Substitutions in a minibinder against a Verrucomicrobiales globin

The target is a globin domain-containing protein from Verrucomicrobiales.

Target sequence: MMTPQQVHLIRKSFAELASHDHVAALVFYRRLFEIEPALRPLFKTDIEVQAHKLLEMLGILIAMVERPAGLDVELRAMGARHRDYGVTDAHYGMVGEALLAMLAEVLDKRFTPEVRAAWTALYHTVETKMKKGASDAEKAEAAATKV

Starting binder sequence: SKAEELKKLIKEFFEKLDKFHDKGEINYENIKKLVKMLRKIKKVVKEIVEKYKGDEEKEELIVDALVALLRALMALFFFVIALAANN

All structures and binding effects described here are computed predictions, not measurements.

The first design changes binder His21 to Phe, Val67 to Tyr, Ala75 to Gln and Ala82 to Leu, and is predicted to weaken binding greatly. Tyr67 reaches beyond the valine's partner, target Glu74, to Met64, Gly70 and Leu71, while Gln75 hydrogen-bonds to target His82. However, the binder shifts, with Leu70 leaving target Met57 and Val80 leaving target Leu42. These hydrophobic losses may outweigh the gains.

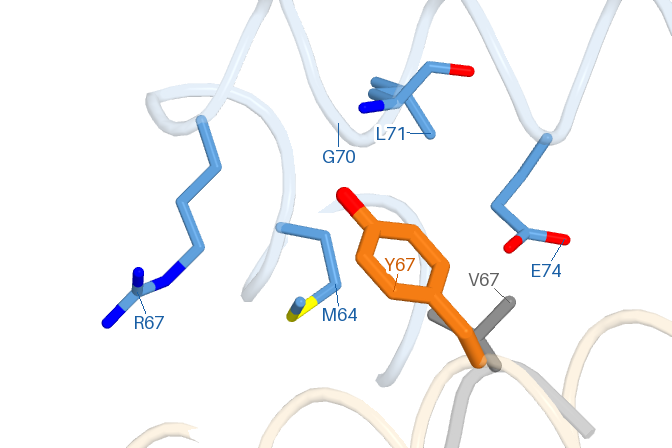
Val67 to Tyr near target Met64, Leu71 and Glu74, with the old side chain gray, the new one orange and target residues blue. Dashes in these pictures mark polar contacts in a single prediction; the description keeps to bonds found in a majority of the models.

Pairing Val67 to Tyr with Ala82 to Tyr in the starting binder leaves predicted binding about the same. Tyr67 again meets target Met64 and hydrogen-bonds to the Leu71 backbone, while position 82 trades target Val87 for Tyr85 and Gly86. The added contacts bring no net benefit, and the start remains the best design so far.

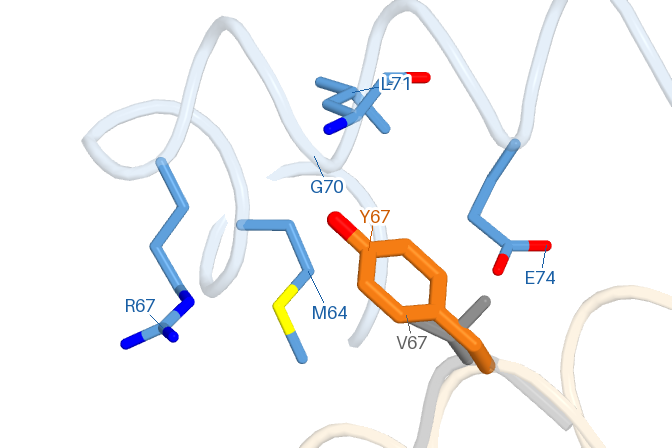
Val67 to Tyr beside target Met64, Gly70, Leu71 and Glu74.

Arg39 to Asp, Leu73 to Trp and Leu83 to Tyr together are predicted to strengthen binding greatly. Arg39 had no stable partner, whereas Asp39 forms a salt bridge with target Lys53, plausibly replacing repulsion with attraction. Trp73 keeps target Met57 and exchanges Lys53 and Glu56 for Leu54, and Tyr83 grazes target Leu42. Their contributions cannot be separated, and all three are carried forward.

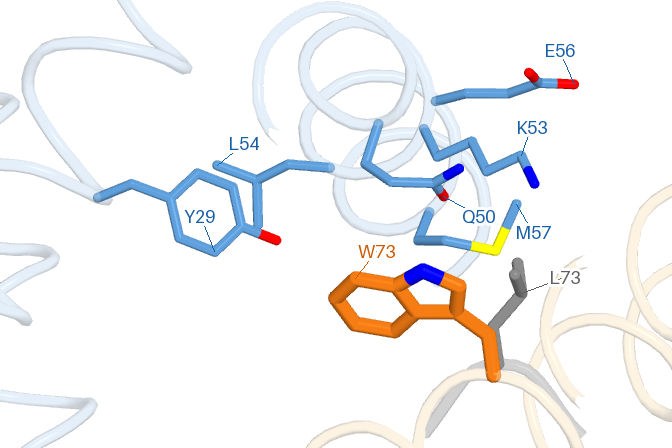
Leu73 to Trp among target Lys53, Leu54, Glu56 and Met57.

On that background, Arg71 to Ile, Trp73 to Val, Val80 to His and Ala85 to Thr are predicted to weaken binding sharply. The binder docks differently: position 73 loses target Leu54 and Met57, and position 80 leaves target Leu42 and Phe43 for Ile35. Shrinking one hydrophobic side chain and making another polar may undermine the original fit.

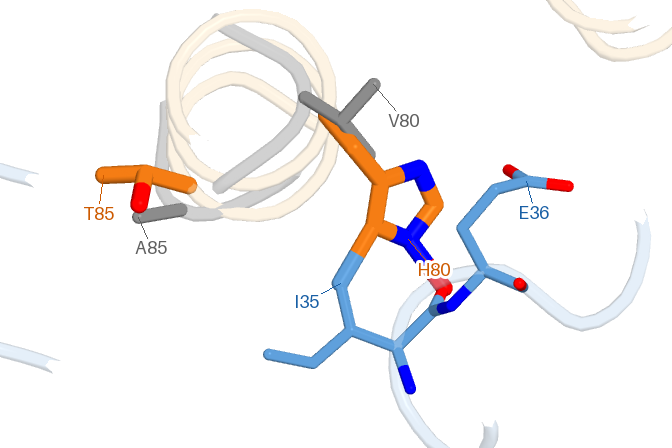
Val80 to His and Ala85 to Thr near target Ile35 and Glu36, with the old binder laid onto the new pose.

The next design combines Phe14 to Tyr, Glu60 to Asp, Trp73 to Lys and Met74 to Phe, and predicted binding weakens. The shorter Asp60 loses the salt bridge to target Arg67, while Lys73 gains one to target Glu56 but gives up Leu54. Tyr14 and Phe74 retain their predecessors' partners, so the cost may lie at 60 or 73.

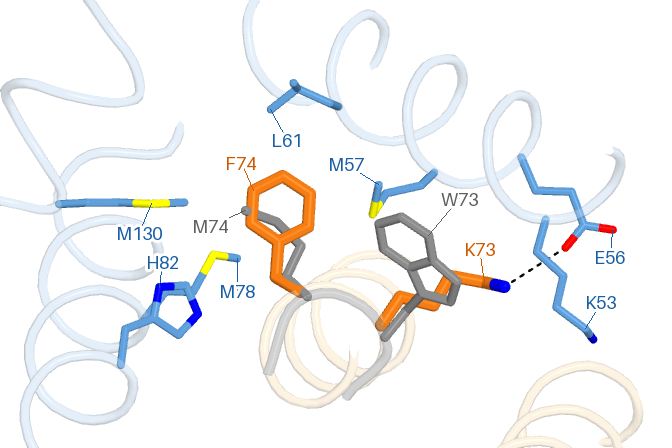
Met74 to Phe and Trp73 to Lys with target Glu56, Met57, Met78 and His82.

Changing Leu17 to Tyr and His21 to Asn is predicted to weaken binding severely. Both original residues rest against target Tyr85, and His21 also hydrogen-bonds to the backbone of target Asp84. The variant cannot be placed reliably, so disruption of this patch is only an inference.

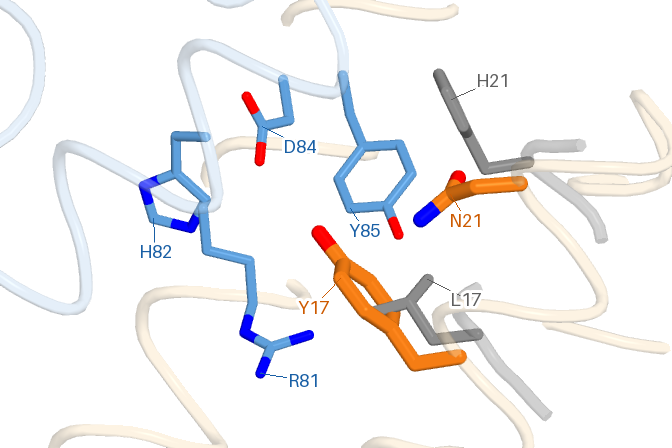
His21 to Asn and Leu17 to Tyr near target Asp84 and Tyr85.

With Asp18 to Glu, His21 to Leu, Leu70 to Glu and Phe78 to Tyr, predicted binding is much weaker. No dependable pose emerges, leaving only the old contacts as a guide. Leu70 sits among target Met57, Ile60, Leu61 and Met78, where burying a carboxylate should be costly, although the other substitutions also alter interface residues.

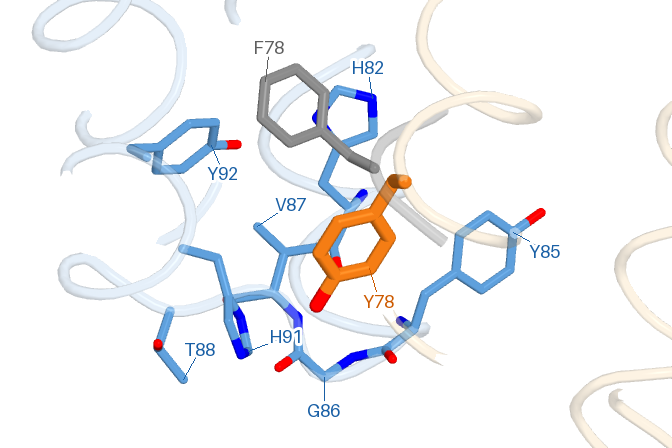
Phe78 to Tyr near target His82, Val87 and Tyr92, with the variant laid onto the earlier design's pose.

Asp18 to Gln, Leu69 to Trp and Trp73 to Arg are predicted to weaken binding by a wide margin. Asp18 forms a salt bridge with target Arg81 and a hydrogen bond with Tyr85, and neutral Gln18 keeps neither. Trp69 meets target Glu56 and Ile60 instead of Met57, while Arg73 lies against target Lys53, where like charges may repel.

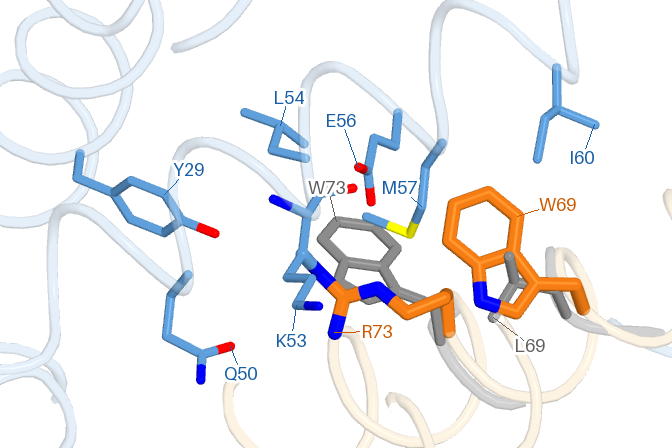
Trp73 to Arg and Leu69 to Trp beside target Lys53, Glu56, Met57 and Ile60.

A design with Leu17 to Val, Asp18 to Arg, Phe78 to Tyr and Ile81 to Val is predicted to weaken binding greatly. Positions 17, 78 and 81 keep their partners, but Arg18 abandons target Arg81 and Tyr85 to pair with Asp84. The charge reversal is a likely cause, though smaller valines or a buried hydroxyl could also matter.

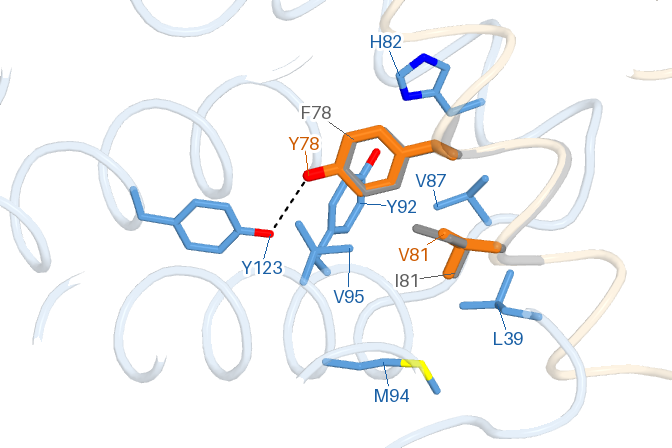
Phe78 to Tyr and Ile81 to Val among target Leu39, His82, Tyr92 and Val95.

Val35 to Asn with Phe79 to Ala is predicted to strengthen binding. Where the valine only brushed target Gln50 and Lys53, Asn35 hydrogen-bonds to both, suggesting that an amide suits this polar patch. Ala79 still touches target Tyr85 without the ring. Both substitutions join the best design so far.

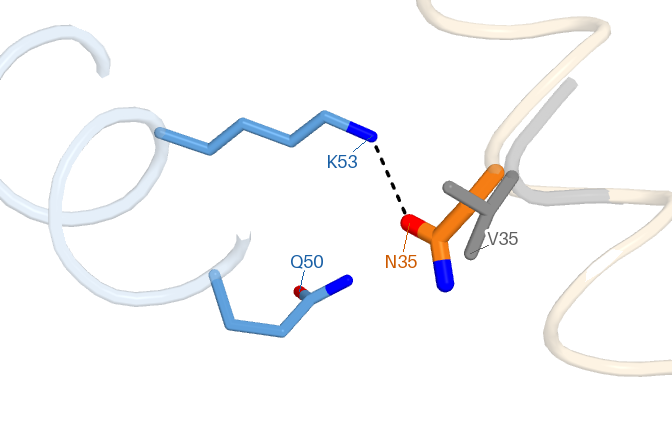
Val35 to Asn beside target Gln50 and Lys53.

Adding Leu17 to Ile, Lys42 to Ser, Val67 to Phe and Trp73 to Leu strengthens predicted binding. Phe67 covers target Gly70 as well as Met64, Leu71 and Glu74, perhaps filling that surface better than valine. Ser42 replaces a salt bridge to target Glu56 with a hydrogen bond, and Ile17 stays on target Tyr85. Leu73 again lies along target Lys53, Glu56 and Met57, so tryptophan appears dispensable. All four are carried forward.

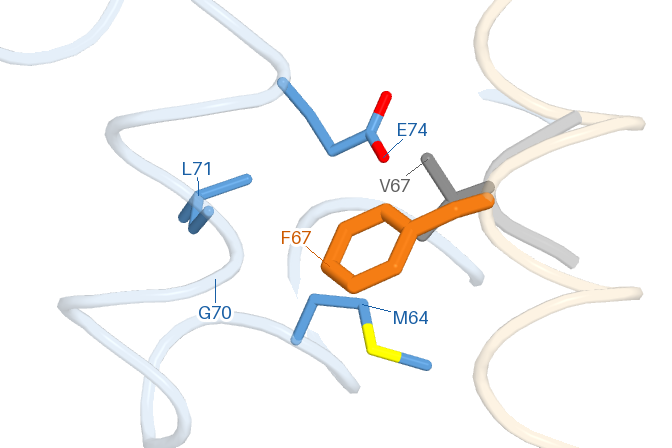
Val67 to Phe with target Met64, Gly70, Leu71 and Glu74.

Phe14 to Gly, Glu59 to Tyr, Leu73 to Tyr and Phe77 to Val are predicted to weaken binding. Phe77 occupies a pocket of target Phe28, Tyr29, Leu54, Met57 and Val95 that valine scarcely reaches. Gly14 nearly loses target Arg81, and Tyr59 hydrogen-bonds to target Arg67 in place of a salt bridge. A hydrogen bond from Tyr73 to target Glu56 apparently cannot compensate.

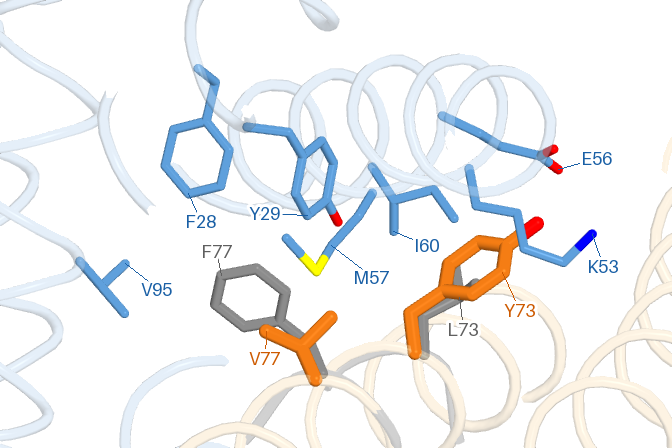
Leu73 to Tyr and Phe77 to Val among target Phe28, Tyr29, Glu56 and Met57.

When Ile17 to His accompanies Ala82 to Thr, predicted binding weakens. His17 adds a hydrogen bond to target Tyr85, but position 82 moves from target Val87 to Gly86 and His91. Nearby, binder Ala79, Ile81 and Ala85 lose contact with target Tyr85, Leu39 and His91, respectively, suggesting a looser fit at this end of the helix.

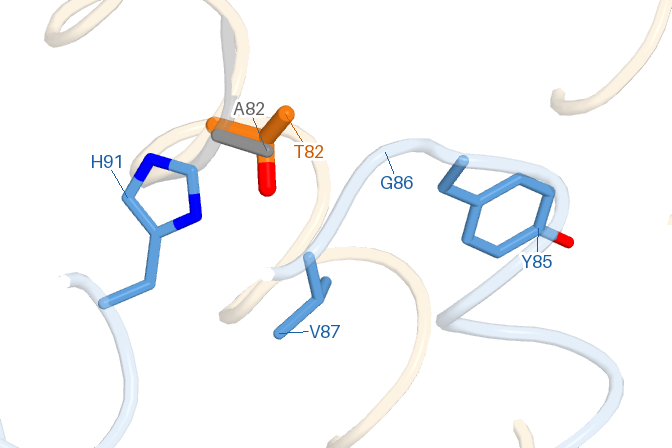
Ala82 to Thr near target Gly86, Val87 and His91.

The combination of His21 to Trp, Phe67 to Met, Ala82 to His and Asn86 to Ser is predicted to weaken binding. Met67 loses target Gly70, His82 leaves target Val87, and Ser86 has no lasting partner. Trp21 and His82 both hydrogen-bond to the backbone of target Tyr85, but the lost packing may matter more.

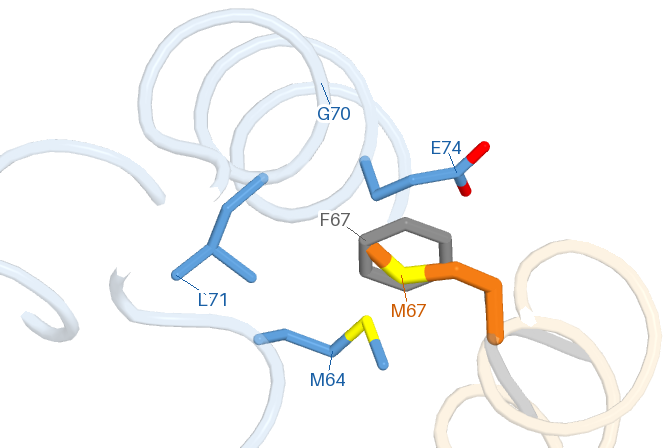
Phe67 to Met beside target Met64, Gly70, Leu71 and Glu74.

For Ser42 to Lys, Leu70 to Val, Leu73 to Gly and Ala82 to Lys, the prediction is much weaker binding. Val70 no longer reaches target Met57, and Gly73 gives up nearly all of the leucine's packing. Uncovering this methionine probably costs more than Lys42 recovers through its salt bridge to target Glu56, or Lys82 through its wider contacts.

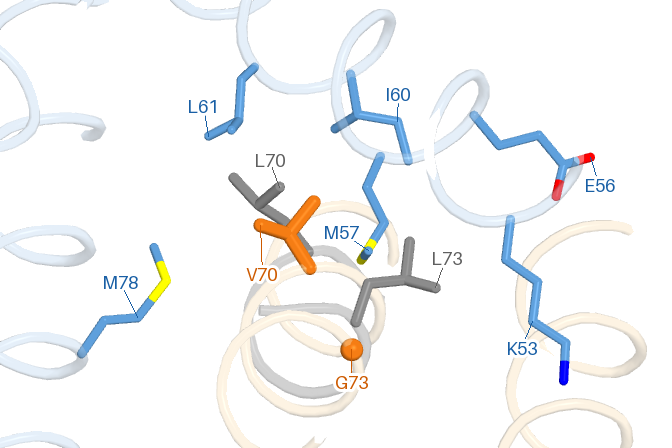
Leu70 to Val and Leu73 to Gly with target Met57, Ile60 and Met78.

Tyr28 to Leu, Leu38 to Val and Ile81 to Arg are predicted to weaken binding greatly. Leu28 keeps target Leu42 but loses Phe43, Lys44 and the hydrogen bond to Asp46. Arg81 loses target Leu32 and Leu39, whose nonpolar surroundings probably disfavor a charge. Val38 stays against target Lys53.

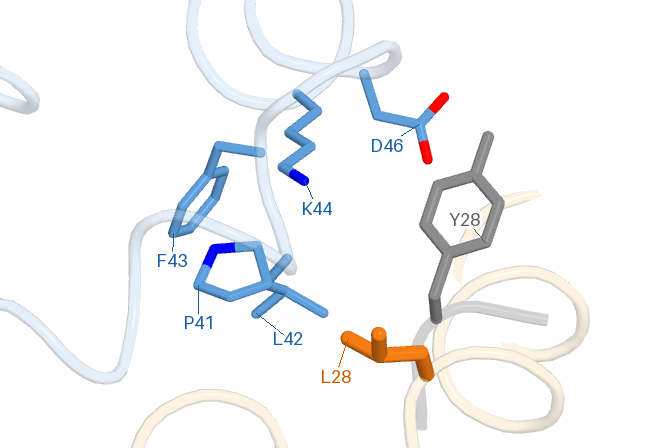
Tyr28 to Leu near target Pro41, Leu42, Phe43 and Asp46.

The best design overall carries Leu17 to Ile, Val35 to Asn, Arg39 to Asp, Lys42 to Ser, Val67 to Phe, Phe79 to Ala and Leu83 to Tyr. It is predicted to bind far more strongly than the start, with a confidently modelled interface.

Its sequence: SKAEELKKLIKEFFEKIDKFHDKGEINYENIKKLNKMLDKISKVVKEIVEKYKGDEEKEELIVDALFALLRALMALFFAVIAYAANN

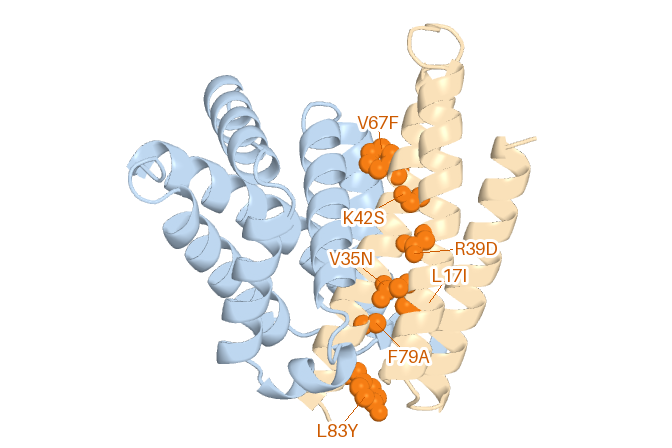
The whole final complex, with the target pale blue, the binder pale orange and side chains that differ from the start as orange spheres.

Although the substitutions come in groups, the predictions broadly favor a hydrophobic face on the binder's third helix. Phe67 lies on target Met64 and Leu71, Leu70 and Leu73 cover target Met57, and Phe77 and Phe78 reach target Val95. Val80 and Ile81 meet target Leu42 and Leu39, respectively. Alanine suffices at binder positions 79 and 82, and no design with a larger residue at 82 comes out ahead.

Around this core, the predictions favor matched polar partners: Asp18 for target Arg81 and Tyr85, Tyr28 for target Asp46, Asn35 for target Gln50, Asp39 for target Lys53 and Glu59 for target Arg67. They also favor keeping His21 and an aliphatic residue at 17 against target Tyr85. They disfavor designs that shrink binder positions 70, 73 or 77, put charge at 70, 73 or 81, or replace Asp18, even when new hydrogen bonds or salt bridges form elsewhere.